Student: One glutamate, on a helix of the Kocuria single-stranded DNA-binding protein, faces a cluster of basic residues in this antibody Fv. How do the two proteins meet?

The target is: MHYLGGIVNFTPASFAGFLGSEPTVRHTNSGRTVTRLRVGVTSEYRDSAGEIRQRDTLWITCEAWGDFAERLGELSKGDPFVGIGEWRQSNWEDEQGKERSSRFVYLTGGGLNLAFGRSSAQDNTEADEEETDSPGSSTDDEQENPL

The starting design is: VH: EVQLQESGPSLVKPSQTLSLTCSVTGDSIALGKFSWIRKFPGNKLEYMGYIAVSGNAYYHPSLKSRISITRDTSKNQYYLQLNSVTTEDTATYYCARDPKGYWGQGTSVTVSS VL: DIVLTQSPATLSVTPGDSVSLSCRASQSIGQQLHWYQQKSHESPRLLIKYATVLASGIPSRFSGSGSGTDFTLSINSVETEDFGMYFCQQSLSRPSTFGGGTKLEIK

In silico complex, binder last:
Amino acid sequence: MHYLGGIVNFTPASFAGFLGSEPTVRHTNSGRTVTRLRVGVTSEYRDSAGEIRQRDTLWITCEAWGDFAERLGELSKGDPFVGIGEWRQSNWEDEQGKERSSRFVYLTGGGLNLAFGRSSAQDNTEADEEETDSPGSSTDDEQENPL
Amino acid sequence: EVQLQESGPSLVKPSQTLSLTCSVTGDSIALGKFSWIRKFPGNKLEYMGYIAVSGNAYYHPSLKSRISITRDTSKNQYYLQLNSVTTEDTATYYCARDPKGYWGQGTSVTVSS
Amino acid sequence: DIVLTQSPATLSVTPGDSVSLSCRASQSIGQQLHWYQQKSHESPRLLIKYATVLASGIPSRFSGSGSGTDFTLSINSVETEDFGMYFCQQSLSRPSTFGGGTKLEIK
């Protein structure tokens, strides 16, 4: 972390959620490890009737590099996760020449959220799989919508 | 270096429970994915399931009703329990460190009356 | 379940030949594919992880390529120690699955 006179803009990120997919690991031409995580953050609120309700899930795409990325590759879909890093944006052109962008968190720290003990998922593995693996769309990619 | 070694019975009667132990040295079972994989006669491999870093276990759907994978981090061991076995469960059983490429030597289990 | 189809089922070659083994996934798995070798009465040995990365201690005559649905394991100048079974495995989606294998045998 560099705070030598040249840092003007900074967008820190910290969050807690659950992995929505298996980590995807790739390696650059230079051999560096890159791990991408997709983390779902679903917050709650109490409505006027006192009932607990859930907000829409905020999906956070995360990337990590190097040895940290290798360690993150050990996580699994459904794991409770806490992450720390910096918001960044990637811009590119697709095959049709259309400009695309996505926001992601460049992770500088994170891991299993120990505030969550073993759950019924420890003894019941179908709870995570039924609603998150729709055909092709929930496990991939940045959509044109940034959020 | 990471080493894994399976132990348990080589012969189990139908309807009984198969119980295997994997002893791990050179790595902590709390820090990685550790799996059970079996090889049937005819060279077909089946990924039975694994225990994750979180301690949650995830199972092949066809085995879900009768399989349990657990661990004891203080002994650095993890376990397979397969209930209600039939002759179709005859296989060589491996424990493995996923996907780092460390496999146990395998233990041959025959289910026969 | 993601089905991995390996071809050919058997490949007969002479030491010194160069060969390619195919693994095709029933849906895109990115690069979440791994290659193993298994000789008779031995445990599987990881050759290639994540489609292209040579595992530690594996000779450079082995290489992997591909992404998405089509993957290739290449062996440049097969040696006598290379004969045996070769399996691919996907790790993108639970349950993880293996291909049916390719037997590499001496001609």
């Amino acid at each position: 972390m560099h705070y030598l006179g040249g840092i003007v803009n900074f967008t820190p990120a910290s969050f807690a959620g659950f992995l929505g997919s298996e980590p995807t690991v790739r390696h650059t031409n230079s051999g560096r490890t890159v791990t991408r995580l997709r983390v779902g953050v679903t917050s709650e609120y109490r409505d006027s009737a006192g009932e607990i309700r859930q907000r829409d899930t905020l999906w956070i795409t995360c990337e990590a590099w190097g040895d940290f990325a290798e360690r993150l590759g050990e996580l699994s879909k459904g794991d409770p996760f806490v992450g720390i890093g910096e918001w960044r944006q990637s811009n590119w052109e697709d095959e049709q020449g259309k400009e695309r962008s996505s926001r992601f968190v460049y992770l500088t720290g994170g891991g299993l959220n120990l505030a969550f003990g073993r759950s019924s998922a420890q003894d019941n593995t179908e709870a995570d799989e039924e609603e998150t693996d729709s055909p092709g769309s929930s496990t991939d990619d940045e959509q044109e919508n940034p959020l | 270096e990471v080493q894994l070694q399976e132990s348990g019975p080589s012969l189990v009667k139908p309807s009984q429970t198969l119980s295997l132990t994997c002893s791990v040295t050179g790595d902590s079972i709390a820090l990685g994915k550790f799996s059970w994989i079996r090889k049937f006669p005819g060279n077909k491999l089946e990924y039975m399931g694994y225990i994750a870093v979180s301690g949650n276990a995830y199972y092949h759907p066809s085995l879900k009703s009768r399989i349990s994978i657990t661990r004891d981090t203080s002994k650095n061991q993890y376990y397979l329990q397969l209930n209600s076995v039939t002759t179709e469960d005859t296989a060589t059983y491996y424990c493995a460190r996923d996907p780092k490429g460390y496999w146990g030597q395998g233990t041959s289990v025959t289910v026969s009356s | 379940d993601i089905v991995l189809t390996q071809s050919p089922a058997t490949l007969s070659v002479t030491p010194g030949d160069s060969v390619s083994l195919s693994c095709r996934a029933s849906q895109s798995i990115g690069q979440q594919l791994h290659w193993y070798q298994q000789k008779s009465h031995e445990s599987p040995r990881l050759l290639i992880k994540y489609a292209t990365v040579l595992a530690s201690g594996i000779p450079s005559r082995f290489s992997g390529s591909g992404s998405g649905t089509d993957f290739t394991l290449s062996i440049n100048s097969v040696e006598t120690e290379d004969f045996g079974m070769y399996f691919c495995q996907q790790s993108l989606s639970r349950p993880s699955t293996f291909g049916g294998g390719t037997k590499l045998e001496i001609k």

Tutor: All structures and binding effects here are computed, and would take experiments to confirm. Numbering each chain sequentially, that glutamate is target E74. It forms salt bridges with heavy-chain R97 and K100 in CDR-H3. Heavy-chain CDR-H2 meets target S76, D79 and L112, while the light chain lies along the target strand from T24 to H27.

Student: What happens with heavy-chain L31I plus light-chain Y50K and L92I?

Tutor: Light-chain Y50, in CDR-L2, rests against target V25 and H27. Heavy-chain L31 grazes target E74, and light-chain L92 grazes target E22 and T24. The mutant ranks far lower than its parent, the best design so far. No reliable pose emerges; losing the aromatic packing may matter, but no change is isolated.

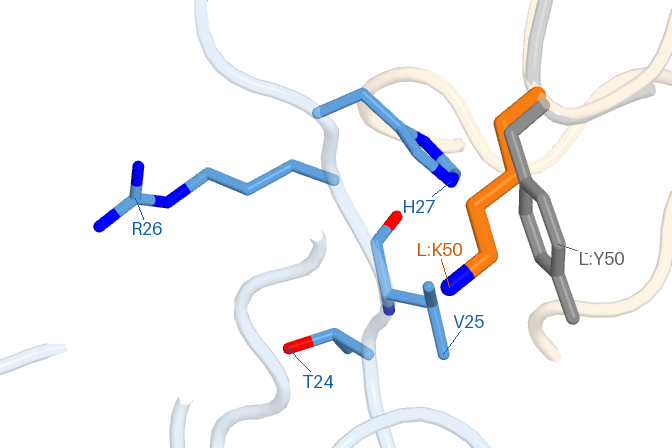
Light-chain Y50K beside target T24 to H27, with the old side chain gray, the new one orange and target residues blue. In every panel, a dashed line is a polar contact in that particular model; only those that persist from model to model count as bonds in the text.

Student: And heavy-chain R97Y with light-chain R94P?

Tutor: R97 pairs with target E74, while R94, in CDR-L3, pairs with target E22 and E129 and hydrogen-bonds to the K77 backbone. Predicted affinity is much lower. The pose is uncertain, plausibly because neither replacement can form salt bridges.

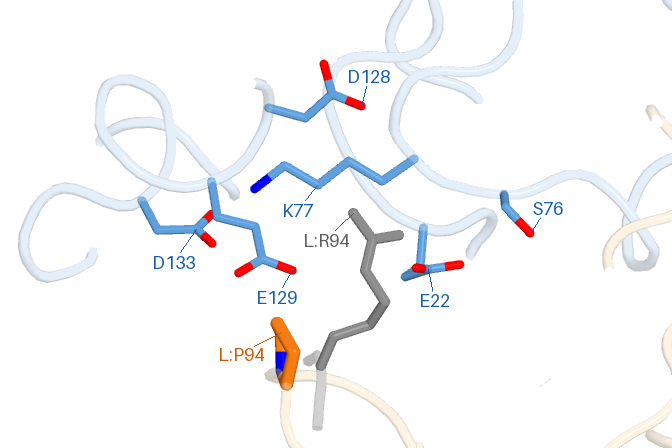
Light-chain R94P near target E22, K77 and E129.

Student: What about heavy-chain D98A with light-chain L92F and R94K?

Tutor: R94 has those same partners, L92 its marginal contacts, and D98 just reaches target E74. This is a far poorer predicted binder, with no dependable pose. Lysine keeps the charge, so arginine's shape may matter, though either accompanying change could be responsible.

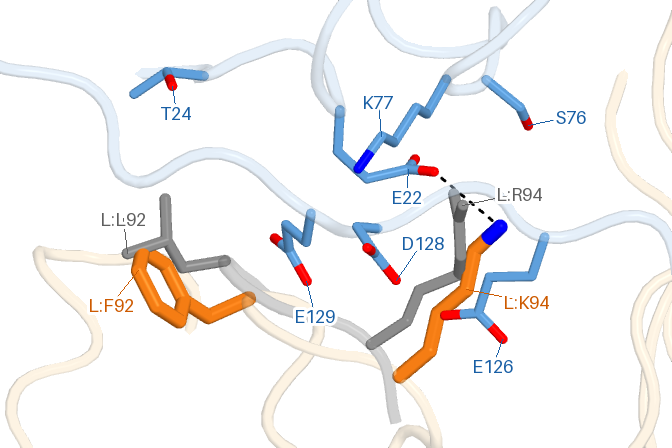
Light-chain R94K and L92F near target E22, T24, K77 and E129.

Student: How about heavy-chain G32A and light-chain V53L?

Tutor: G32, in CDR-H1, brushes target E74; V53, in CDR-L2, sits against target H27. The mutant ranks lower. Both side chains grow, so crowding is conceivable, but there is no trustworthy pose to show it.

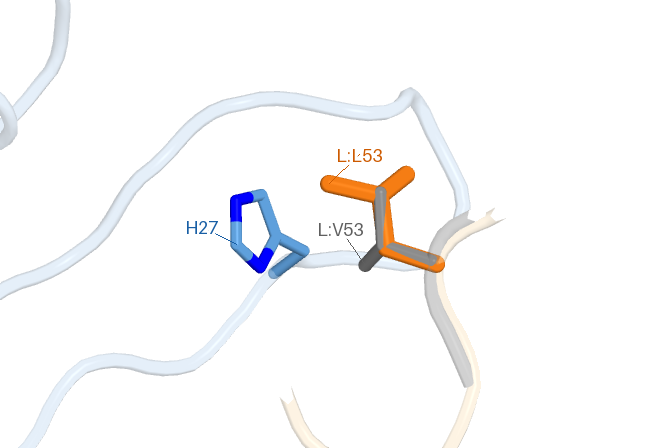
Light-chain V53L beside target H27.

Student: What does heavy-chain K100Y do alone?

Tutor: K100 forms a salt bridge with target E74. The mutant is expected to be a much weaker binder, so the starting design remains the parent. It cannot be placed with confidence, and I infer that this acidic helix favors a flexible cation here over a neutral ring.

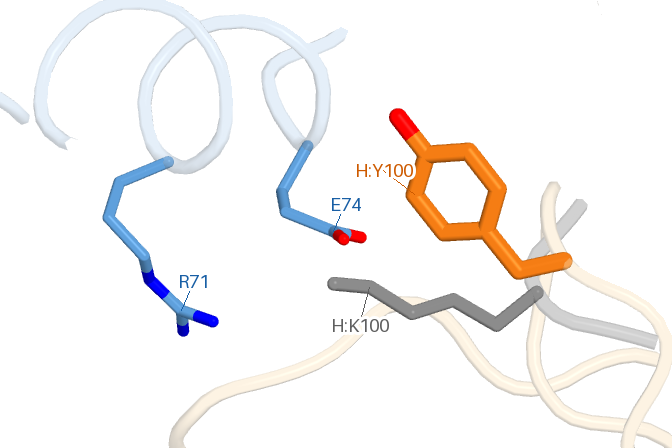
Heavy-chain K100Y near target R71 and E74.

Student: And light-chain Q31Y?

Tutor: Q31, in CDR-L1, hardly reaches target R26. Predicted affinity is higher, and this becomes the parent. The tyrosine packs against R26, probably because its broad ring offers the long arginine more surface. Heavy-chain N56 meanwhile loses contact with target Q122.

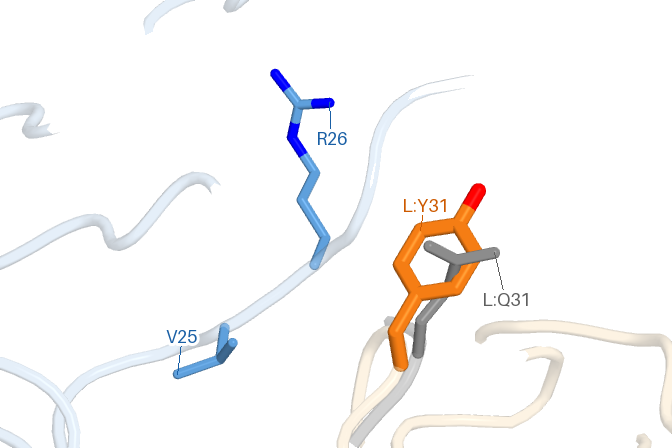
Light-chain Q31Y beside target V25 and R26.

Student: What comes of heavy-chain K33R and P99K with light-chain V53A?

Tutor: In this parent, K33 in CDR-H1 pairs with target E22, lies against E74 and makes backbone-involving hydrogen bonds with E74 and L75. P99, in CDR-H3, has no steady contact, and V53 touches target H27. The mutant ranks higher, so all three changes carry forward. In a shifted pose, R33 keeps the salt bridge and hydrogen bonds, K99 grazes target G73, and A53 still meets H27. Extra positive charge may suit this acidic site, but no single change earns the credit.

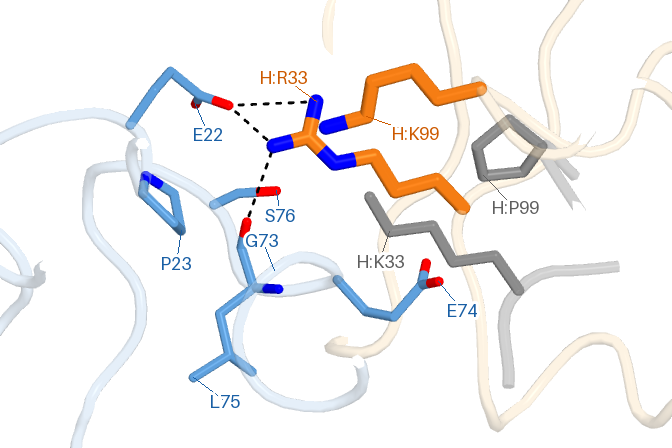
Heavy-chain K33R and P99K near target E22, G73, E74 and L75.

Student: What about heavy-chain V53M and A57T, in CDR-H2?

Tutor: This V53 packs against target E74 and L112, while A57 skims target D123. The result is a better predicted binder and the new parent. M53 additionally reaches target L75, and T57 has no stable contact, suggesting that methionine's reach helps, although it is not tested alone.

The pose also moves. Heavy-chain R33 and S54 gain hydrogen bonds to target S76 and D79 respectively, and heavy-chain K99 pairs with target E22. Light-chain R94 loses its E22 salt bridge, heavy-chain Y50 its bond to S76, and the R33 backbone its bond to E74.

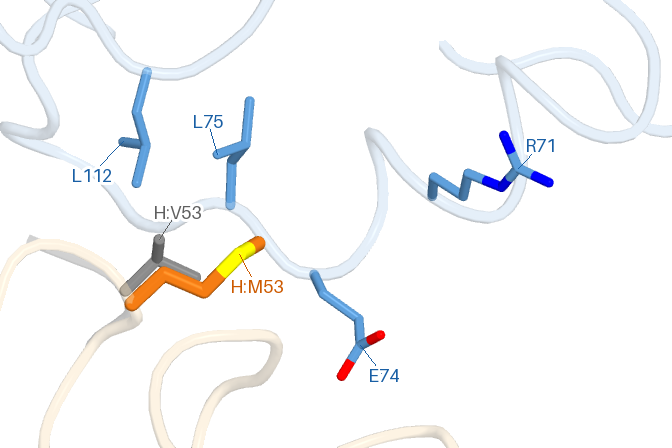
Heavy-chain V53M among target E74, L75 and L112.

Student: Suppose heavy-chain M53Y comes with light-chain S28Q?

Tutor: M53 covers target E74, L75 and L112; S28, in CDR-L1, has no regular partner. Predicted affinity is lower. With the pose altered, Y53 keeps L75 and L112 but loses E74, and Q28 stays unengaged. A rigid ring may fit this patch less well than an aliphatic chain.

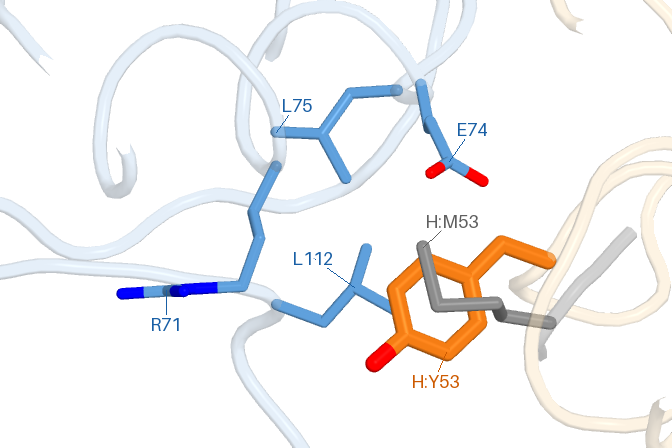
Heavy-chain M53Y among target E74, L75 and L112.

Student: And light-chain G30S?

Tutor: G30, also in CDR-L1, makes no lasting target contact. The mutant ranks about the same, and the parent stays. The pose shifts, but serine finds no partner either, which probably explains the indifference.

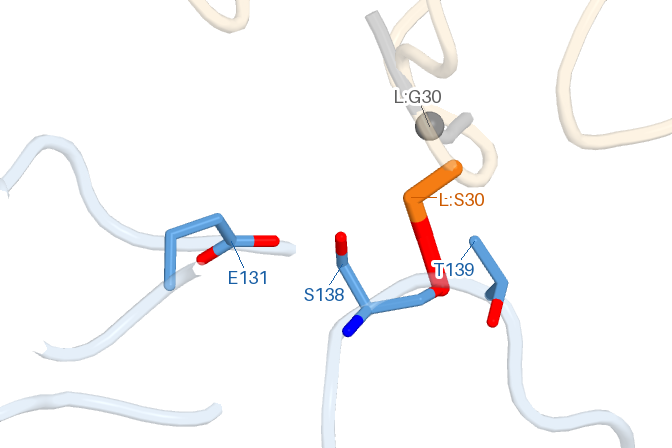
Light-chain G30S with target E131, S138 and T139.

Student: How does light-chain Q32E fare?

Tutor: Q32 lies against target T24 and V25 and hydrogen-bonds to the V25 backbone. This mutant is expected to be a far weaker binder. E32 only brushes target V25 and R26, and in the rearranged complex heavy-chain K99 loses target E22 and G73. Glutamate lacks the amide's hydrogen-bond donor and brings negative charge to an acidic site; either could be costly.

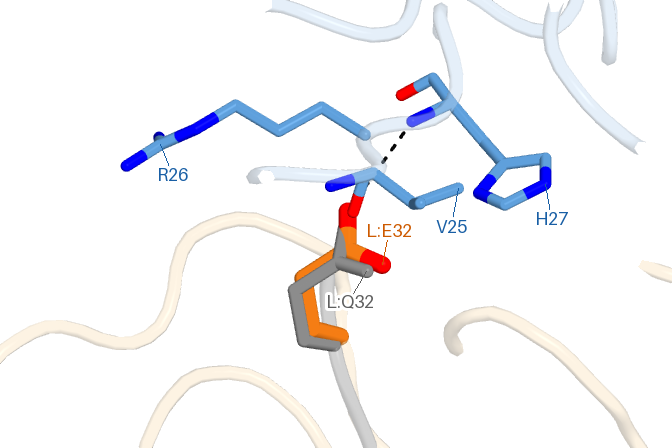
Light-chain Q32E beside target V25, R26 and H27.

Student: What about heavy-chain Y50F?

Tutor: This CDR-H2 tyrosine rests on target S76. Predicted affinity is essentially unchanged, and the change is not kept. Phenylalanine packs there too, so the hydroxyl seems dispensable in this parent. As the pose adjusts, light-chain R94 regains its salt bridge to target E22, without evident net benefit.

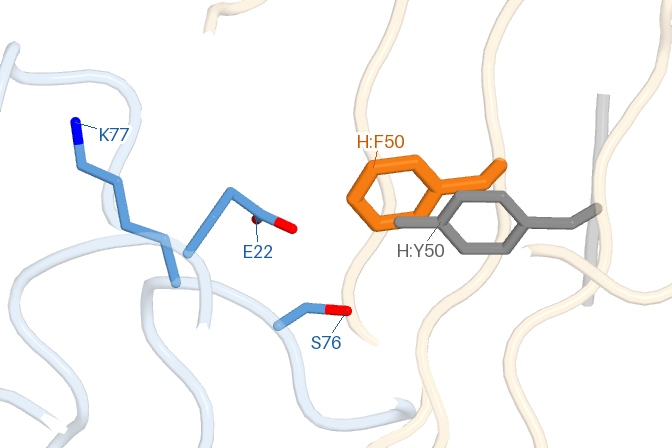
Heavy-chain Y50F near target E22, S76 and K77.

Student: And heavy-chain L31G with light-chain Y50S?

Tutor: L31 still grazes target E74, and this Y50 covers target V25 and H27. The mutant ranks far lower. G31 remains marginal, while S50 meets target R26 and H27 and bonds to the H27 backbone, leaving V25. The pose shifts, and heavy-chain K99 loses target E22. Both mutants lacking this ring fare badly, suggesting it matters, though both also alter heavy-chain L31.

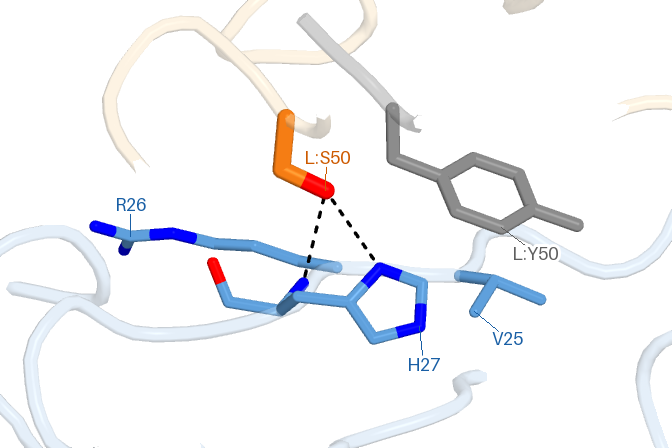
Light-chain Y50S beside target V25, R26 and H27.

Student: What do light-chain K49R and S93H do?

Tutor: Framework K49 just reaches target H27 and E70; S93, in CDR-L3, has no steady partner. The mutant ranks about level with the parent, which stays. In a shifted pose, R49 forms a salt bridge with E70 and H93 remains unengaged. The contacts do not explain why that bridge brings no gain.

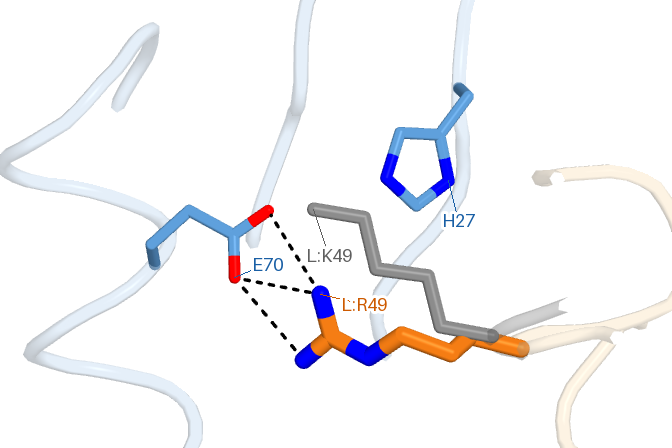
Light-chain K49R near target H27 and E70.

Student: How about heavy-chain R33G with light-chain G30D and L92F?

Tutor: R33 pairs with target E22 and hydrogen-bonds to S76. G30 has no partner, and L92 skims target E22, T24 and E130. This is a poorer predicted binder. G33 merely grazes target E74, while F92 packs against target T24 and D30 brushes it. The pose moves, and light-chain R94 pairs with E22 again. Losing R33's interactions plausibly outweighs these gains, though the added acid may contribute.

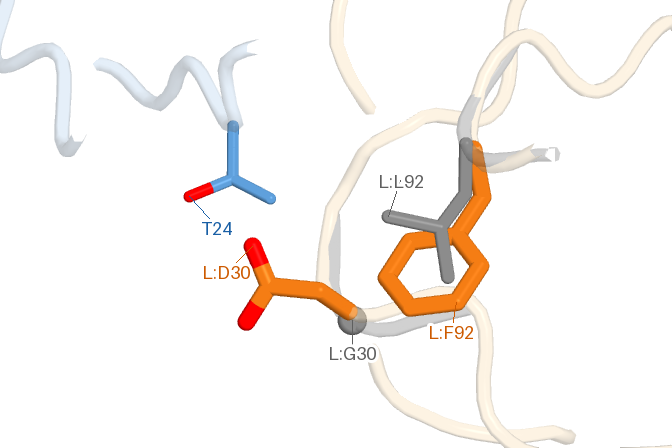
Light-chain L92F and G30D beside target T24.

Student: Which design comes out best overall?

Tutor: The one carrying heavy-chain K33R, V53M, A57T and P99K with light-chain Q31Y and V53A. It ranks far higher than the start, and its interface is confidently predicted.

Its sequence is: VH: EVQLQESGPSLVKPSQTLSLTCSVTGDSIALGRFSWIRKFPGNKLEYMGYIAMSGNTYYHPSLKSRISITRDTSKNQYYLQLNSVTTEDTATYYCARDKKGYWGQGTSVTVSS VL: DIVLTQSPATLSVTPGDSVSLSCRASQSIGYQLHWYQQKSHESPRLLIKYATALASGIPSRFSGSGSGTDFTLSINSVETEDFGMYFCQQSLSRPSTFGGGTKLEIK

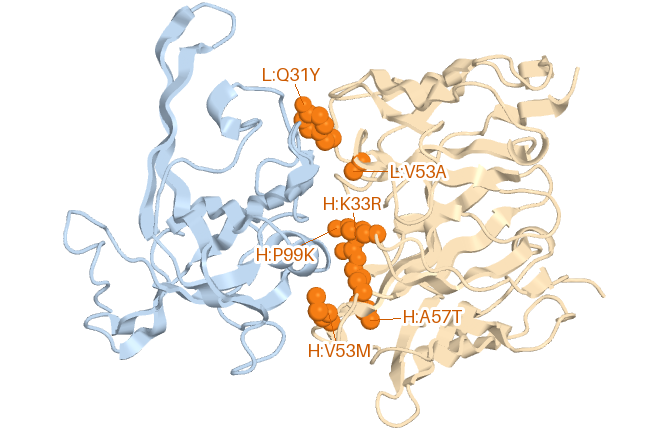
The whole final complex, with the target pale blue, the binder pale orange and side chains differing from the start as orange spheres.

Student: So what does this target want from a binder?

Tutor: The predictions favor long basic side chains facing its glutamates: heavy-chain R33 and K99 at target E22, heavy-chain R97 at target E74, and heavy-chain K100, which now pairs with target E70 while resting on E74. They also favor a flexible hydrophobe at heavy-chain 53 against target L75 and L112. Nearby, heavy-chain S54 offers a hydrogen bond to target D79, and either tyrosine or phenylalanine serves at heavy-chain 50.

Along the target strand, they favor an amide at light-chain 32 for the V25 backbone, and aromatic rings at light-chain 31 for R26 and, less certainly, light-chain 50 for V25 and H27. They argue against glutamate at light-chain 32 and tyrosine at heavy-chain 100. From combined changes only, they also caution against tyrosine at heavy-chain 53, and against giving up light-chain Y50 or R94, or heavy-chain R33 or R97.